# Side-chain replacements in a minibinder against a winged helix DNA-binding protein

The surface covered by the binder was a mostly helical face of a winged helix DNA-binding protein from Actinomycetes, where nonpolar and aromatic side chains lay beside basic ones. The 93-residue minibinder met it mainly through its third helix and a loop near its N terminus. All structures and binding outcomes here were computed by a model, not measured.

Target sequence: MADRPTIGVLLFIAYRAIENEAFAALAAAGHTDITRAQGKLLQRVAEDGSRITELAESAQVTKQTAGYLVDQLVRAGYLERAPDPTDARARLVRLTDKAERLRPVADRAVAEVEARWAAHLGERRMAQLQDILVRLREITDPYLGADDY

Starting binder sequence: MSPFDIPEAFEVDTPEQREAAYDALRSLVEEAKSYGLTNDFSQKTIEKGEKLLEKLKAVPDDNDDENLLIGIGLQLAEVFDSLLYVIATALSR

The predicted pose of the binder on its target:
Amino acid sequence: MADRPTIGVLLFIAYRAIENEAFAALAAAGHTDITRAQGKLLQRVAEDGSRITELAESAQVTKQTAGYLVDQLVRAGYLERAPDPTDARARLVRLTDKAERLRPVADRAVAEVEARWAAHLGERRMAQLQDILVRLREITDPYLGADDY
Amino acid sequence: MSPFDIPEAFEVDTPEQREAAYDALRSLVEEAKSYGLTNDFSQKTIEKGEKLLEKLKAVPDDNDDENLLIGIGLQLAEVFDSLLYVIATALSR
């Protein structure tokens, strides 16, 4: 009986390694209280703001859970509520400057992980890995073509 | 439990849902502990799991604080994911 890891387990380990490094970098920069759920929600907020219903759908949580996360992030200074300029009765959630400063910290951490992987695998194999994952996204990403990128 | 079974947030609105979550979490915590891992991440993850077990047990059956339950559901998803990561790395060695 072979107990080798499946592709799913291997991808899970690799992804969590990236995620762990990003959160470690945020903590080193003073952002010690961002949970994984909060971080994922922040990544889903559109440039011009998002409605809570849009966030709930993209994050695959209930509207109540999305509202709870937004409330936490507003209290922590990462999000703010604003009127929707296209519908005065609607509210948008927008990133604050504090949240905007998270992106370069996280981006540098991810780039460092990718550089370490490229050094380990070789640049050609690292590029092949990224290309394979981009091609797999065509059948694995249910939101491909929405507000991805 | 596998990584593919972890929702973004657990629904723990009923005592039955909380009991099921408790049993599943306890099982993962016990498995993670069985590997005797000494690294800081694994030990902190197990500690978070143990504290969440206590928090789950403390919820009264007639709880009406929805935000408490939402918070627990989010913590369960995060801790389950981290415990499965710990177990996966132990088994891959």

Each mutant was compared with its parent, the best design at that point.

## E to V at position 78

Binding-wise, this mutant was predicted to be severely impaired. In the parent, E78 on helix 3 lay against target R36, whereas with valine the binder could not be placed reliably. A short nonpolar side chain was probably a poor partner for that arginine.

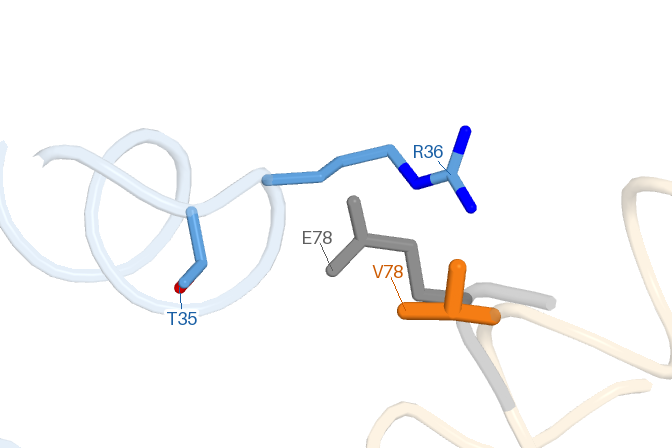
E to V at position 78, with the old side chain in gray, the new one in orange, and target T35 and R36 in blue. The close-ups each come from a single predicted structure, whose polar contacts are dashed; the text follows the consensus of the predictions, so the two can differ.

## P to I at position 3

With isoleucine in place, the binder appeared to match the parent in predicted affinity, and proline was kept. Either residue in this loop touched target F12, although the mutant lost the contact between binder L84 and the same ring.

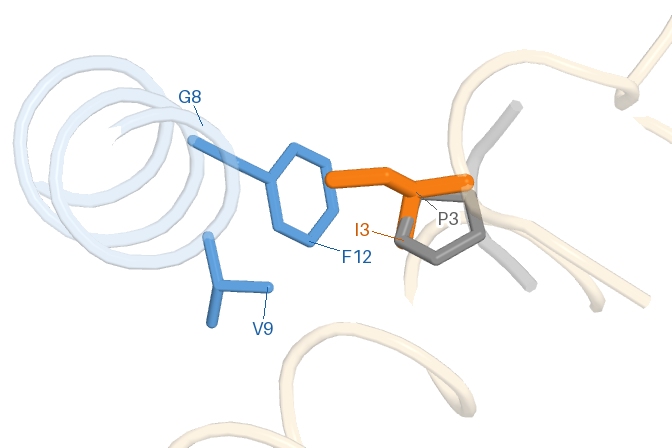
P to I at position 3, with target G8, V9 and F12.

## A to G at position 9 and E to L at position 78

All told, this mutant was modelled to bind far more weakly. Binder A9, in the loop, had grazed target V61 and T65, and binder E78 had met target R36, but the mutant gave no dependable bound arrangement. The resemblance to the valine mutant pointed to the lost glutamate, though glycine may have contributed.

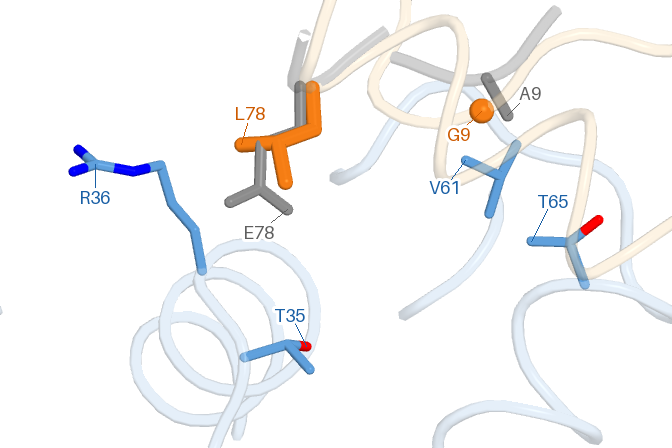
E to L at position 78 and A to G at position 9, with target T35, R36, V61 and T65.

## D to S at position 81

Introducing serine gave tighter predicted binding, and this mutant became the parent. On helix 3, D81 had touched target F12 and formed salt bridges with target R16 and R36, but it also sat near the like charge of target E19. Serine instead hydrogen-bonded to R16, including through a backbone contact. Relief of repulsion, together with these bonds, plausibly outweighed the lost salt bridges.

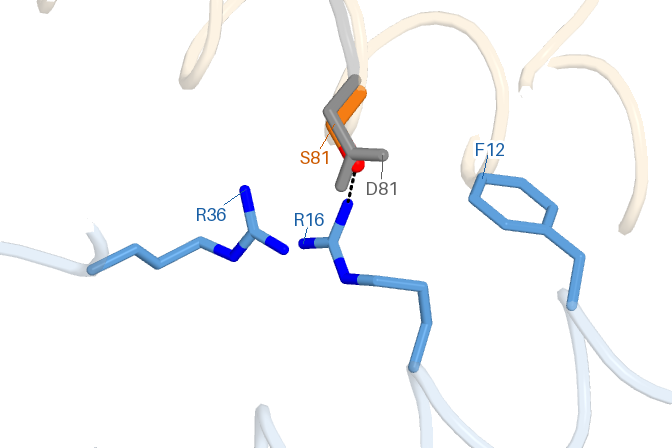
D to S at position 81, with target F12, R16 and R36.

## A to E at position 77 and S to M at position 81

Predicted affinity for this mutant went down. Methionine exchanged serine's hydrogen bonds to target R16 for contact with target F12. Binder A77 had brushed target R36, while glutamate there found no lasting partner. Binder E78 gained a salt bridge to R36, and binder E8 lost its bridge to target K40. Either replacement could have been responsible.

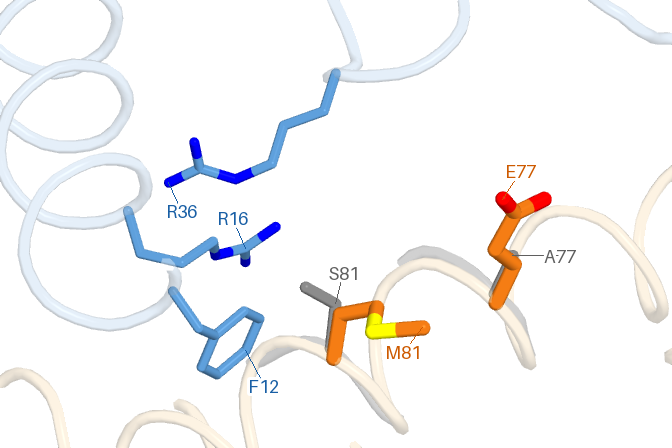
S to M at position 81 and A to E at position 77, with target F12, R16 and R36.

## F to H at position 4 and I to L at position 70

In computed binding, this mutant was greatly impaired. Histidine gave up the loop's contact with target G8. Leucine, on helix 3, kept isoleucine's neighbours, target Q64, T65 and Y68, and binder E78 gained a salt bridge to target R36. These contacts did not readily explain so large a drop.

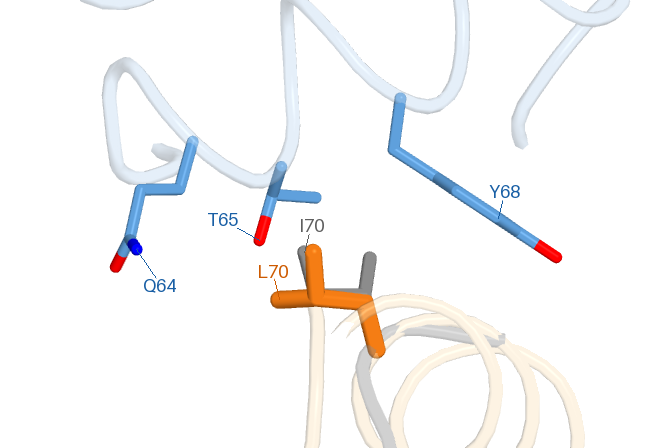
I to L at position 70, with target Q64, T65 and Y68.

## F to Y at position 41 and Y to Q at position 85

With both replacements, the binder was predicted to underperform the parent. Binder Y85 had covered target F12, I13 and R16. Glutamine hydrogen-bonded to target R16 and N20 but let go of I13, and the backbone hydrogen bond between binder S81 and R16 disappeared. On helix 2, F41 had rested on N20, whereas tyrosine only skimmed R16 and N20. The new polar contacts may not have repaid the lost aromatic packing.

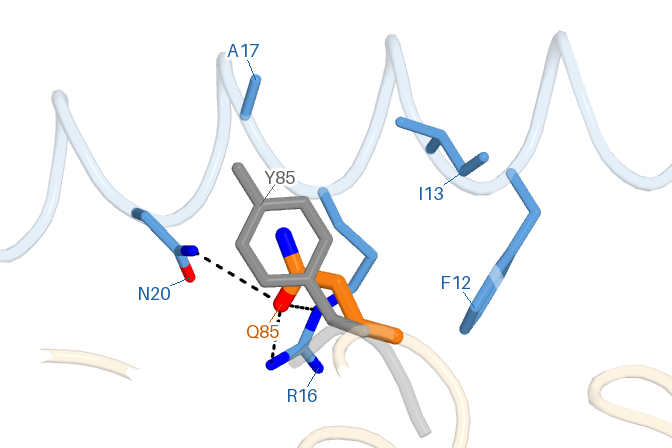
Y to Q at position 85, with target F12, I13, R16, A17 and N20.

## A to I at position 77

Overall, this mutant was computed to bind much more weakly. Alanine's glancing contact with target R36 vanished, isoleucine made no persistent contact of its own, and binder E8 again lost target K40. This helix 3 position may have had little room for a larger side chain, though the contacts did not establish that.

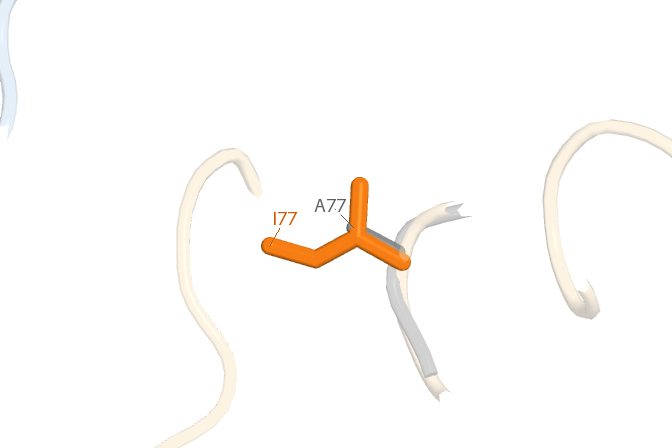
A to I at position 77, with no target residue near enough to be drawn.

## F to V at position 4 and A to L at position 9

Introducing this pair of loop replacements gave far looser predicted binding. Valine still met target G8, and leucine grazed target T65 but, unlike alanine, not target V61. Binder E78 gained a salt bridge to target R36. Such modest shifts left the result unexplained.

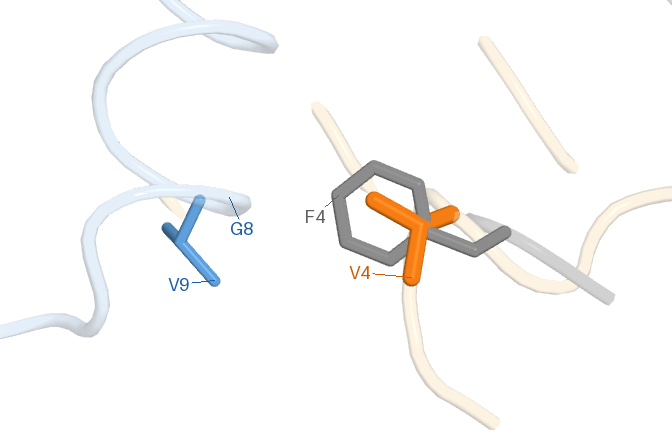
F to V at position 4, with target G8 and V9.

## P to L at position 3 and S to I at position 81

Predicted affinity fell for this mutant. Leucine preserved proline's contact with target F12, but binder F4 came away from target G8. Isoleucine lay against target F12 and R16 without serine's hydrogen bonds. As with methionine, a bulky nonpolar residue at position 81 was a likely cost, although neither was tested alone.

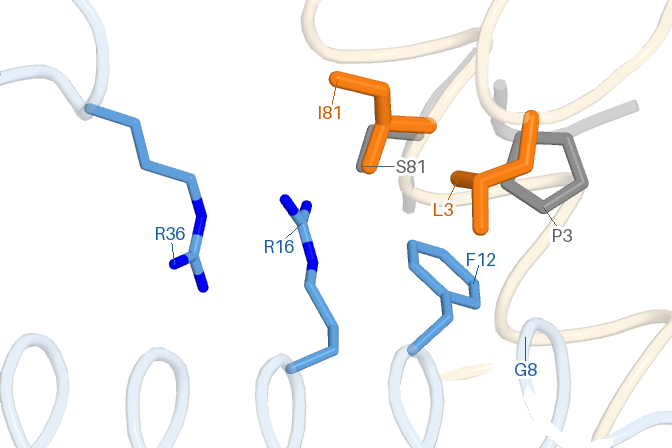
S to I at position 81 and P to L at position 3, with target G8, F12, R16 and R36.

## E to W at position 78

Modelled binding was badly impaired in this mutant. Tryptophan reached target R16 as well as glutamate's partner, target R36, while binder L84 lost target F12. A broad ring apparently could not stand in for a negative charge beside these arginines.

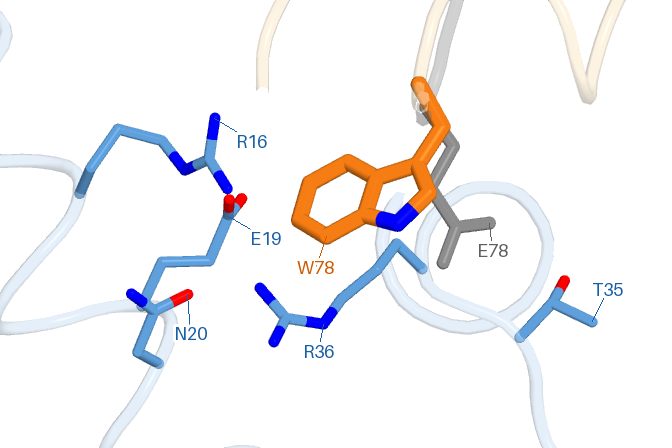
E to W at position 78, with target R16, E19, N20, T35 and R36.

## A to L at position 88 and S to Y at position 92

With these replacements in place, the binder was predicted to outbind the parent, and both were carried forward. Near the end of helix 3, A88 had contacted only target I13, which binder S92 scarcely reached. Leucine spread across target V9, F12 and I13, and tyrosine lay on target P5 and V9. Fuller burial of this nonpolar patch probably helped, though the two contributions could not be separated.

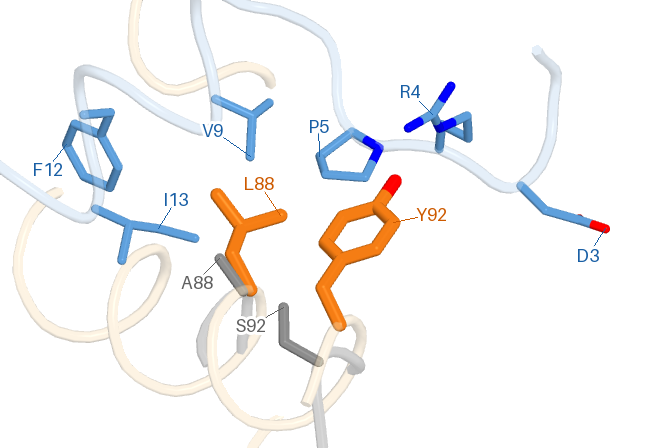
A to L at position 88 and S to Y at position 92, with target D3, R4, P5, V9, F12 and I13.

## F to L at position 4 and S to D at position 82

On balance, this mutant was expected to bind about as well as the parent, which was retained. On helix 3, aspartate traded serine's hydrogen bond to target R16 for salt bridges with target R16 and R36. Leucine lost the loop's contact with target G8. The effects may have cancelled, or both may have been small.

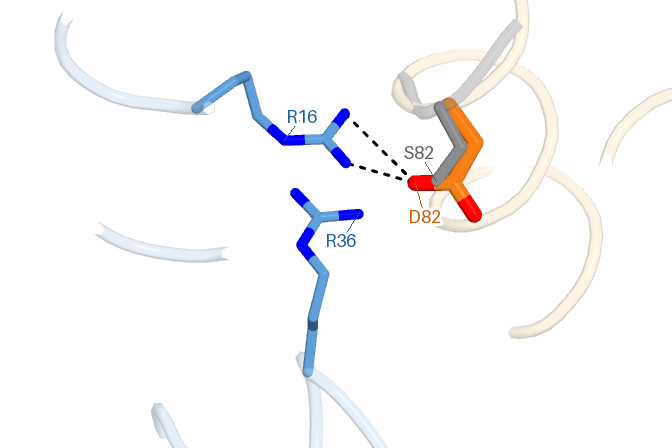
S to D at position 82, with target R16 and R36.

## E to D at position 78 and S to T at position 82

Introducing this pair left predicted binding steady, and neither replacement was kept. Aspartate stayed against target R36 and added a salt bridge, threonine preserved the hydrogen bond to target R16, and binder L84 lost target F12. Unlike the other replacements at position 78, aspartate retained the charge, which probably explained why it was tolerated.

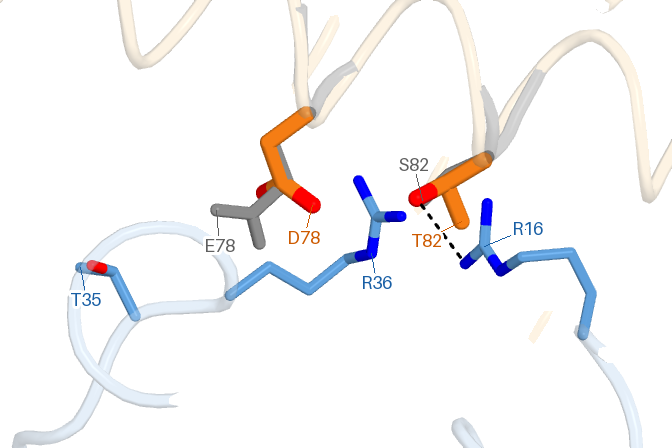
E to D at position 78 and S to T at position 82, with target R16, T35 and R36.

## F to Y at position 41 and L to K at position 91

Predicted affinity went up, and both replacements were kept. Tyrosine maintained phenylalanine's contact with target N20 and added a hydrogen bond to target R16. Neither leucine nor lysine at position 91, on helix 3, engaged the target consistently. The new bond was a plausible cause, although lysine could have acted indirectly. Binder Y41 had not made this bond alongside Q85, suggesting that its effect depended on its neighbours.

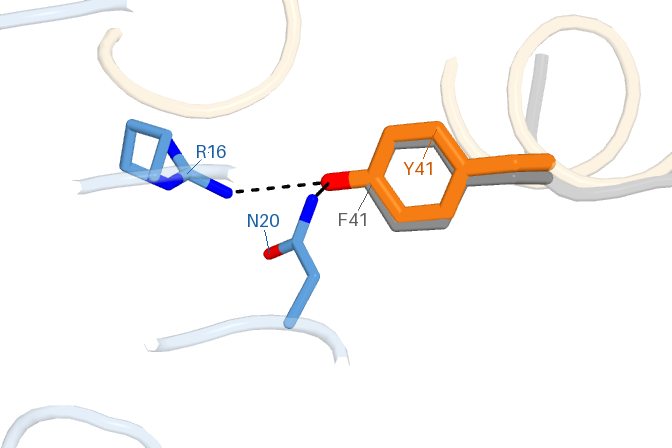
F to Y at position 41, with target R16 and N20.

## The resulting design

That last mutant was the best overall, with a confidently modelled interface and far stronger predicted binding than the start. It carried the new residues Y41, S81, L88, K91 and Y92.

Final binder sequence: MSPFDIPEAFEVDTPEQREAAYDALRSLVEEAKSYGLTNDYSQKTIEKGEKLLEKLKAVPDDNDDENLLIGIGLQLAEVFSSLLYVILTAKYR

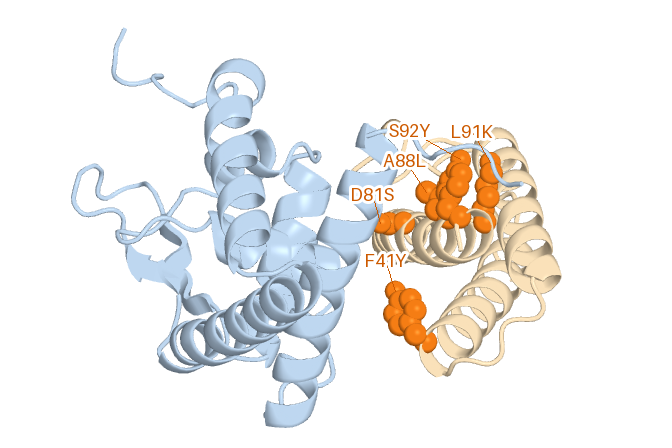
The whole final complex, with the target in pale blue, the binder in pale orange, and side chains that differ from the start as orange spheres.

## What this target wanted from a binder

The predictions favored large nonpolar or aromatic side chains along helix 3, with binder Y85, L88 and Y92 covering target P5, V9, F12 and I13. Binder I70 and L74 covered another patch around target T65 and Y68, though neither was varied alone.

Around target R16 and R36, the predictions favored polar partners: an acid at binder position 78, a small neutral hydrogen-bonding residue at 81, serine, threonine or aspartate at 82, and tyrosine at 41 in the company of Y85 and K91.

They argued against nonpolar residues at binder position 78 and enlarging A77, and, less certainly because the replacements were paired, against bulk at 81 and losing the ring at 85. An added salt bridge did not by itself signal better predicted binding.